# Designing a minibinder for an SRPBCC family protein

The target is an SRPBCC family protein from Actinomycetota.

Target sequence: MKSQRPDKAPVSVTQEIAAAPERIWALVTDLPRMNEWSPENNGGEWSEGATGPALGARFKGKNSNKNRNWSTTVEVIAFDAPTKFAFALRVGKAHWCDWVYEIEPTATGSRVTHSWIDRRGKFTDWLGGIISKVDNRAEHNGKNMAITLAALATTAVSEAH

Starting binder sequence: MENKIEIMAKIILYLVEIEQDVAKGKNKKNEEKSDKVIALMKQVADVDEDDLFEISKIAIEILAKEYKDDPEIQKALKKIKKLLEKYKEAN

Co-folded model of the target and the binder:
């Protein structure tokens, strides 16, 4: 197993959301709804025998950016209701990245931290950049993740009623 | 190793085709080709990245020779090679 590259610190964003942790959990684990808050995702489906969120479940998402379109299959790698949900993008034995949600209860709702952990080497950076037309994935993802949490907050508050 | 070079040549040719399709506004086809690239990458996912860079250089040379009479492919291969070297040298 190759060690994690030190120059690839996780990208994280945090937002207070006026909704209970269980509401946030129900939304973020419902990966078919990811396109409602994630700008790059265009939907998807549970795959390879999975029918819903669970540890080890696989989800095939459709993605786009700048007229580029591609599919990814992710695997749920953390499923600790209602506090931690994570999924990994793997291609064969290669571990490309993780997406993480951490949900803390607060007096007025939840504090949600969304993180992206880049595990790619230089070759997969090159390949991914061509497929997705992204030259700085960390910066791109940071902006999209902030948008994701803002949209998630809107949905979570609206649907709490 | 020779099988891995062949796989990489297929990957690179798909990358060329994706760039051509995007340049021509044929965006529906690039998803299918991108998915084929990802599927082929599974077959080389256990190869060390330094070796993948070397295999890619060899594959580009093979494709340049095979498509020597295709100026569009030659242009795309030069662009892909330049970008590959940029990423190899990145920190």
């Amino acid at each position: 197993m190759k060690s994690q590259r030190p120059d690839k610190a996780p990208v994280s964003v945090t937002q207070e959301i006026a909704a209970a942790p269980e509401r946030i959990w129900a939304l973020v684990t419902d990966l078919p709804r990811m396109n409602e808050w994630s700008p790059e995702n265009n939907g998807g489906e549970w795959s390879e025998g999975a029918t819903g969120p669970a540890l080890g479940a696989r989800f095939k998402g459709k993605n786009s950016n700048k007229n580029r379109n591609w599919s990814t299959t992710v695997e749920v790698i953390a499923f600790d209701a209602p506090t931690k949900f994570a999924f990994a993008l793997r291609v064969g034995k290669a571990h490309w990245c993780d997406w993480v949600y951490e949900i803390e209860p607060t007096a007025t709702g939840s504090r949600v931290t969304h993180s992206w952990i880049d595990r790619r080497g230089k070759f997969t950076d090159w390949l991914g950049g061509i497929i997705s037309k992204v030259d700085n994935r960390a910066e791109h993802n940071g902006k999209n993740m902030a948008i994701t949490l803002a949209a998630l907050a809107t949905t979570a508050v609206s649907e709490a009623h | 190793m020779e099988n891995k070079i062949e796989i990489m040549a297929k990957i690179i040719l798909y990358l060329v085709e994706i760039e051509q399709d995007v340049a021509k506004g044929k965006n529906k086809k690039n998803e299918e080709k991108s998915d084929k690239v990802i599927a082929l990458m599974k077959q080389v996912a256990d190869v060390d990245e330094d070796d993948l860079f070397e295999i890619s250089k060899i594959a580009i040379e093979i494709l340049a020779k095979e498509y020597k009479d295709d100026p569009e492919i030659q242009k795309a291969l030069k662009k892909i090679k330049k970008l590959l070297e940029k990423y190899k040298e990145a920190n």

All structures and changes in binding described here are computational predictions, and none has been confirmed by measurement.

## Helix 2 and the loop after it

The first variant is I38F, in binder helix 2, where the isoleucine rests against target V91. The mutation appears beneficial to predicted binding, and this variant becomes the running best. F38 keeps V91 and also reaches target W70, W96 and I131, although binder D35 loses a hydrogen bond to target S71. The larger aromatic ring probably fills a hydrophobic patch that isoleucine only partly covers.

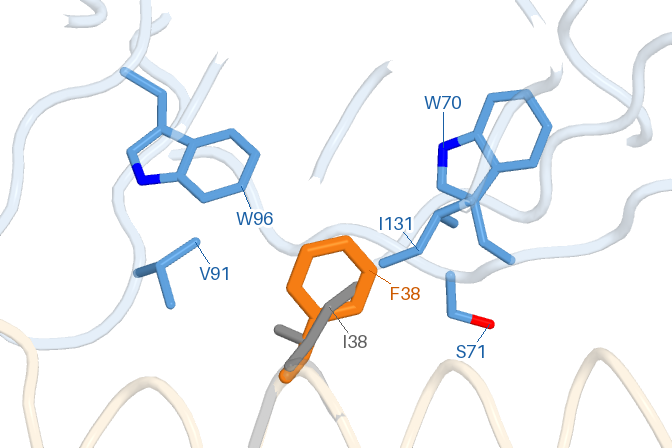
I38F beside target W70, S71, V91, W96 and I131, with the old side chain in gray, the new one in orange and target residues in blue. Only one of the repeated predictions is pictured each time, with dashes for its possible hydrogen bonds; only those that persist from model to model count as bonds in the text.

Next comes A45Y/F53M. Binder A45, in the loop after helix 2, grazes target V91, K93 and A94, while F53 in helix 3 lies against target K122 and F123. The pair seems to hurt predicted binding badly. The variant cannot be placed reliably on the target, so there are no new contacts to read. Either a crowded tyrosine or the loss of the F53 ring could be responsible.

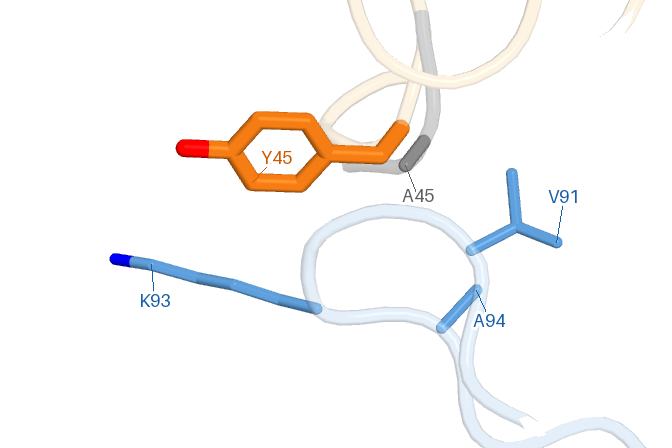
A45Y near target V91, K93 and A94, with the variant laid onto the earlier design's pose.

N27P replaces a helix 2 asparagine that touches and hydrogen-bonds to target N67 and makes a backbone hydrogen bond with target N69. It has essentially no effect on predicted binding and is not kept. Proline retains the N69 bond but gives up N67, which suggests that this contact contributes little.

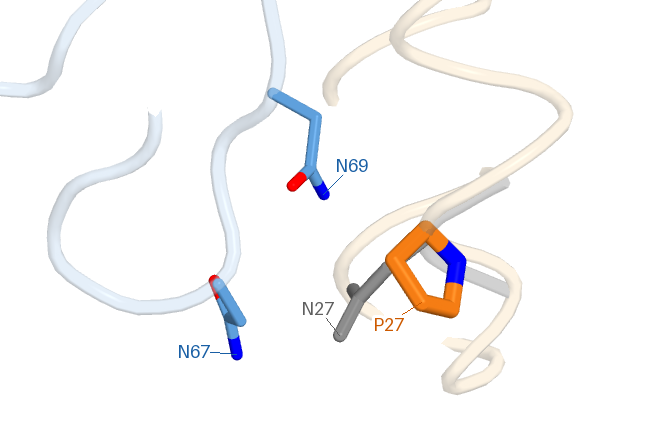
N27P with target N67 and N69.

D35N/F38I/K88T undoes the phenylalanine lying among target W70, V91, W96 and I131. It also changes binder D35, which skims target S71, and K88 in helix 4, which has a backbone hydrogen bond to target K122. The combination appears strongly detrimental to predicted binding. N35 gains a bond to the S71 backbone, but I38 no longer reaches W96 or I131, and T88 makes no lasting contact. Given the first variant, losing the ring is probably part of the cost.

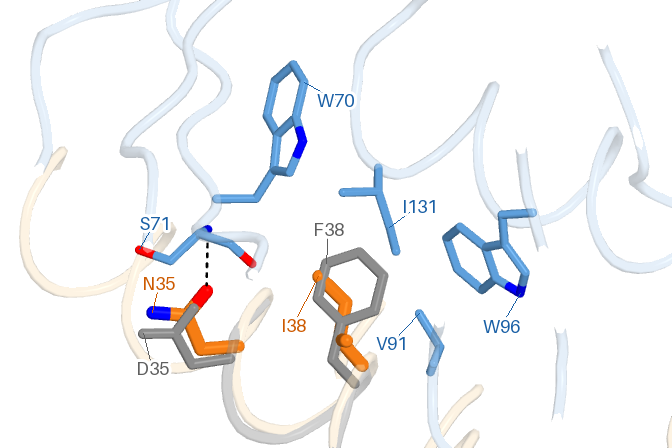
F38I and D35N with target W70, S71, V91, W96 and I131.

A45Y/I80V changes the loop alanine beside target V91, K93 and A94, and shortens a helix 4 isoleucine that touches target W126. It seems to hurt modelled binding severely, and again no dependable pose emerges. Suspicion falls on the tyrosine, which both unplaced variants share, though I80V may add a cost of its own.

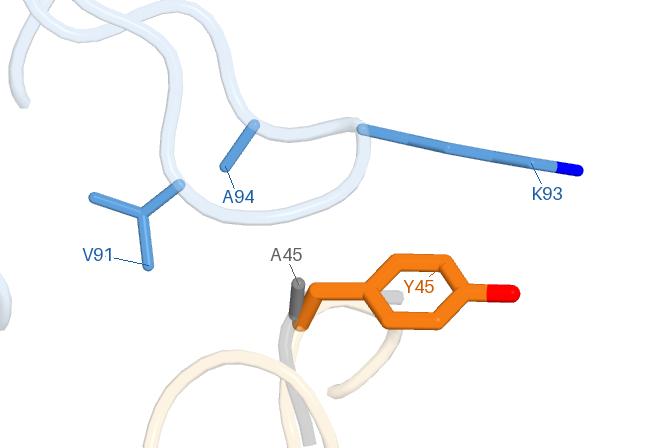
A45Y near target V91, K93 and A94, with the variant overlaid on the earlier design's pose.

## Around the target's K122–I131 helix and N67 loop

In L52I/L84M/A90S, both binder leucines start out against target F123, L52 from helix 3 and L84 from helix 4. L84 also touches target W126, and A90 has a backbone hydrogen bond to target K122. The variant is predicted to weaken binding. I52 still meets F123 and S90 keeps the bond, but M84 holds only W126. Binder E49 also loses its packing against F123 and its bond to the target T124 backbone. A looser fit around F123 may be the cause, but no single mutation can be blamed.

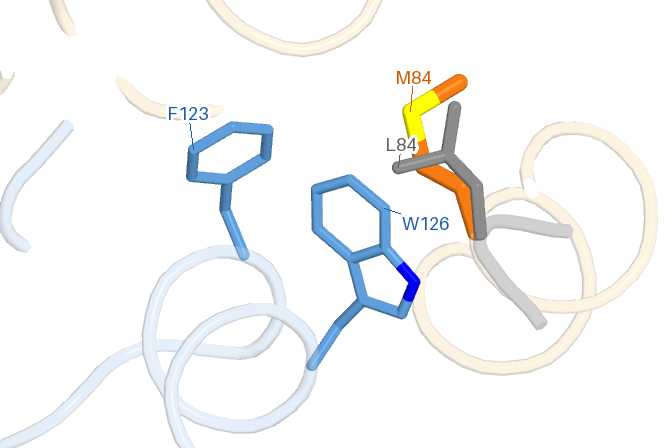
L84M with target F123 and W126.

V22A/A45Y trims a helix 1 valine that lies against target N67 and R68, and enlarges the loop alanine near target V91, K93 and A94. It appears highly detrimental to predicted binding, with no trustworthy placement on the target. Since A45Y has behaved this way with other partners, the result says little about V22A.

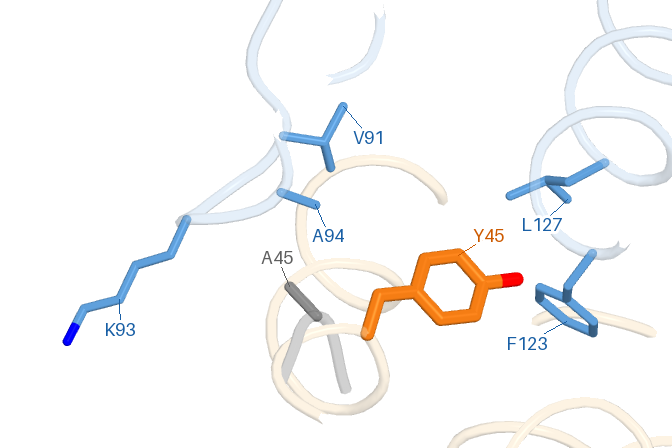
A45Y with target V91, K93, A94, F123 and L127, the variant being laid onto the earlier design's pose.

D48P/L84K/K88E alters binder D48, a loop residue in faint contact with target K2, along with L84 on target F123 and W126, and K88 with its backbone bond to target K122. The set seems not to matter for predicted binding, so the running best stands. P48 has no stable contact, E88 only brushes K122, and K84 keeps just W126. Meanwhile, binder E49 gains a hydrogen bond to target T124, and S56 and I80 make new contacts with W126. The lost contacts may be dispensable, or these gains may offset them.

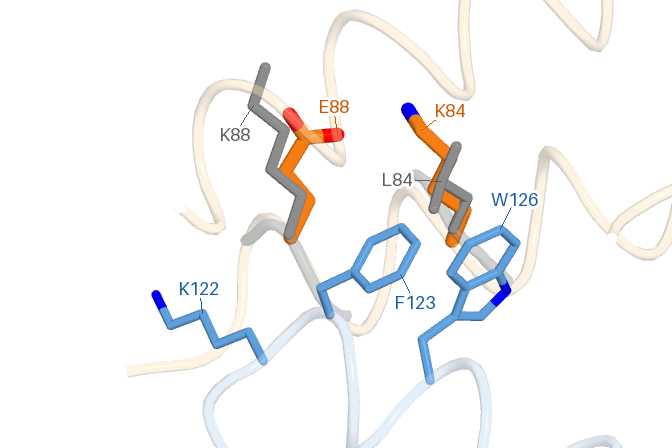
L84K and K88E with target K122, F123 and W126.

D48E/Y87L lengthens the aspartate near target K2 and replaces a helix 4 tyrosine that lies against target D125 and W126 and hydrogen-bonds to the backbone of target D135. It greatly weakens predicted binding. E48 finds no steady partner, L87 retains only W126, and binder M41 loses target F123. Position 48 took proline in the previous variant without net harm, so Y87L is the likelier cause. Leucine offers neither the broad ring nor the hydroxyl of tyrosine.

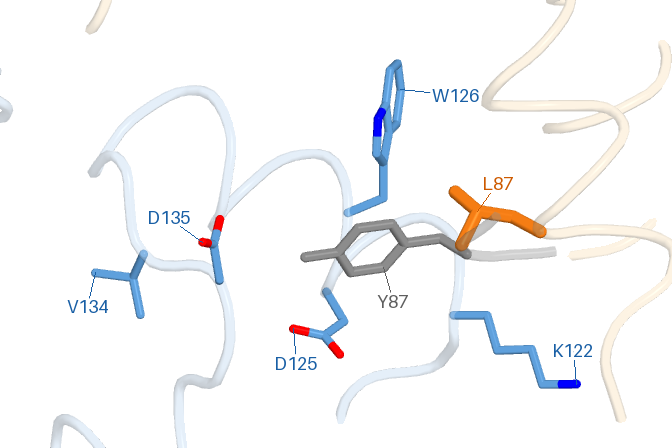
Y87L with target K122, D125, W126, V134 and D135.

L15M/L84H/K88A involves binder L15 in helix 1, which touches target W126, L127 and I130, together with L84 on target F123 and W126, and K88, bonded to target K122. It appears beneficial to modelled binding and becomes the running best. M15 keeps the same partners, H84 contacts only W126, and A88 just grazes K122. Binder I12 now reaches W126, A45 settles against target G92, and E49 bonds to target T124. Flexible methionine and the histidine ring may fit better around W126, but their contributions cannot be separated.

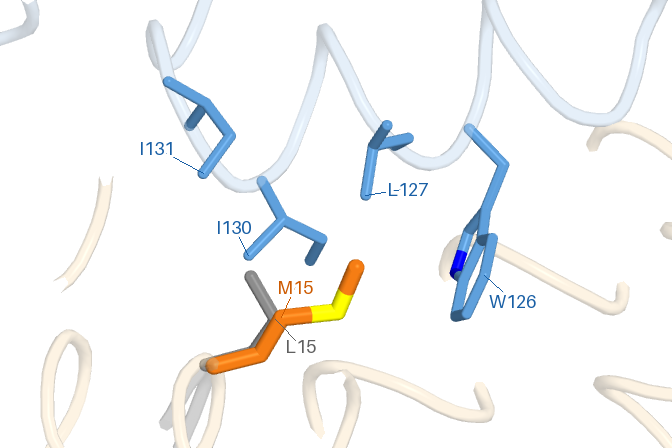
L15M with target W126, L127, I130 and I131.

## The target's V91–A94 turn and R68–S71 strand

A45Y now comes alone, replacing the binder alanine that sits against target G92. It seems to hurt predicted binding badly. This time there is a pose, in which Y45 touches target V91, A94, W96 and F123 and hydrogen-bonds with K93 and T124, while binder N30 loses its bond to the target N67 backbone. The new contacts do not explain the result. Perhaps the bulky ring fits only by displacing the binder, which would agree with every earlier variant carrying it.

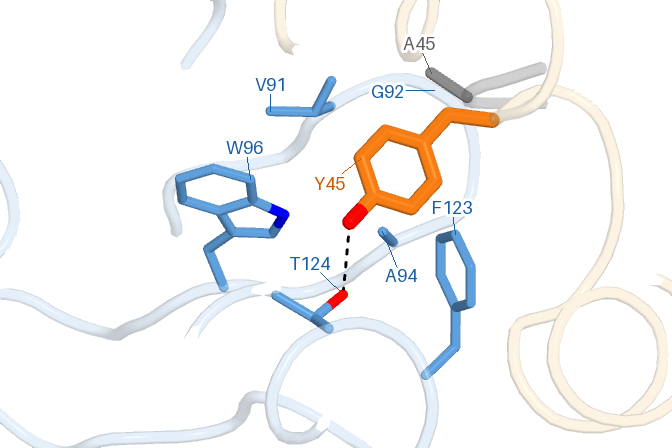
A45Y with target V91, G92, A94, W96, F123 and T124, with the old binder laid onto the new pose.

V22A/N30T changes binder V22, now resting on target R68, and N30 in helix 2, which hydrogen-bonds to the backbone of target N67 and N69. The pair improves predicted binding and becomes the running best. A22 touches both N67 and R68 and makes a backbone hydrogen bond with N67, while T30 keeps the N69 bond. Binder I18 gains target R68 and E19 gains target I130, although helix 2 gives up some contacts, including F38 with target W70. The smaller alanine may let helix 1 approach more closely, but neither mutation is tested alone.

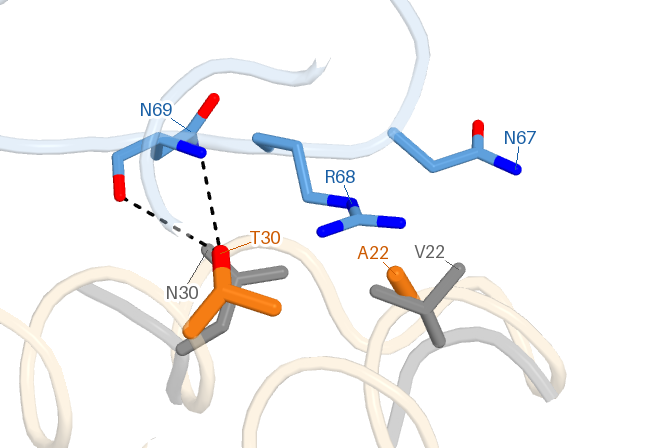
N30T and V22A with target N67, R68 and N69.

N27P/S34A/M41A lies entirely in binder helix 2. N27 touches target N67, S34 lightly contacts target N69, W70, S71 and I131, and M41 rests on target F123 and L127. The set appears inconsequential for predicted binding and is not carried forward. P27 shifts to N69, A34 nestles against W70 and I131, and A41 only skims target V91 and L127. Better hydrophobic contact at 34 may balance the loss at 41.

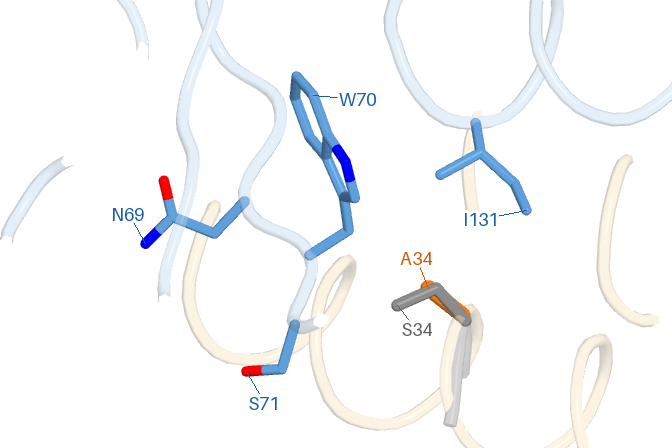
S34A with target N69, W70, S71 and I131.

## Target R68, W126 and F123

A22V/H84L restores the starting residues in place of binder A22, which touches target N67 and R68 and bonds to N67, and H84, which lies against target W126. It seems to hurt predicted binding a great deal. L84 regains target F123, but V22 lacks the N67 hydrogen bond. Binder I12, I18 and E19 lose their packing against target W126, R68 and I130, respectively. Helix 2 recovers some hydrogen bonds, apparently too little to make up for a looser helix 1. Either reversal could drive this.

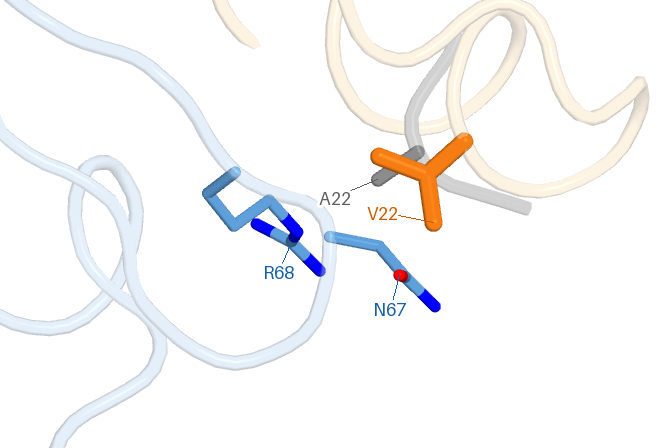
A22V with target N67 and R68.

E19R/K86Q reverses the charge of binder E19, which forms a salt bridge with target R68 and touches target I130. It also replaces K86 in helix 4, which is marginally in contact with target D135. The variant sharply weakens predicted binding. R19 puts a positive charge next to R68, binder A22 loses its bond to target N67, and Q86 has no persistent contact. Exchanging attraction for repulsion at R68 is the most plausible cause.

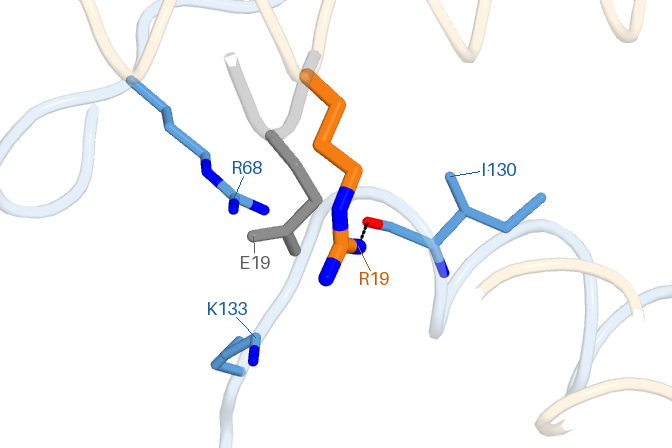
E19R with target R68, I130 and K133.

D35N/L52K removes the charge from binder D35, which grazes target S71, and adds one at L52, which lies against target F123. It appears detrimental to predicted binding and is not kept. Both new residues make the same contacts as the old, so these offer no explanation. Lysine may be a poorer neighbor than leucine for an aromatic ring, but D35N could also contribute.

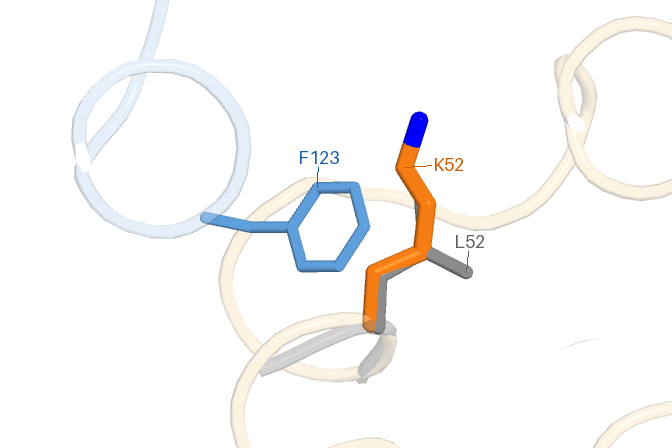
L52K with target F123.

## What this target wants from a binder

The best design overall is the V22A/N30T variant, which carries L15M/V22A/N30T/I38F/L84H/K88A relative to the start. It is predicted to bind far better than the starting design, with a confidently modelled interface.

Final binder sequence: MENKIEIMAKIILYMVEIEQDAAKGKNKKTEEKSDKVFALMKQVADVDEDDLFEISKIAIEILAKEYKDDPEIQKALKKIKKLHEKYAEAN

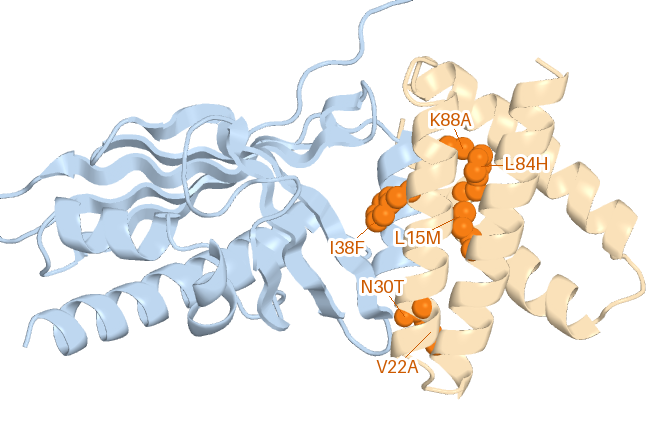
The whole final complex, with the target in pale blue, the binder in pale orange and side chains that differ from the start as orange spheres.

The predictions favor a largely hydrophobic surface around the target's K122–I131 helix. Binder M8, M41, L52 and F53 surround target F123, while I12, M15, I60, I80, L83, H84 and Y87 gather around W126. Binder E49 anchors the start of that helix with hydrogen bonds. The clearest single gain is phenylalanine at binder position 38, against target W96 and I131. Tyrosine at 87 and leucine at 52 look worth keeping, though the evidence comes from combined mutations.

Facing target N67–N69, the predictions favor an acidic side chain at binder position 19 to pair with R68, and alanine at 22 together with threonine at 30. M15, H84 and A88 are likewise supported as a group. Binder position 27 tolerates proline, and positions 48 and 88 seem forgiving.

Above all, the predictions favor keeping binder position 45 small, since tyrosine there fares badly in every setting tried. They also argue against a positive charge beside target R68, and against returning to valine at binder position 22 together with leucine at 84.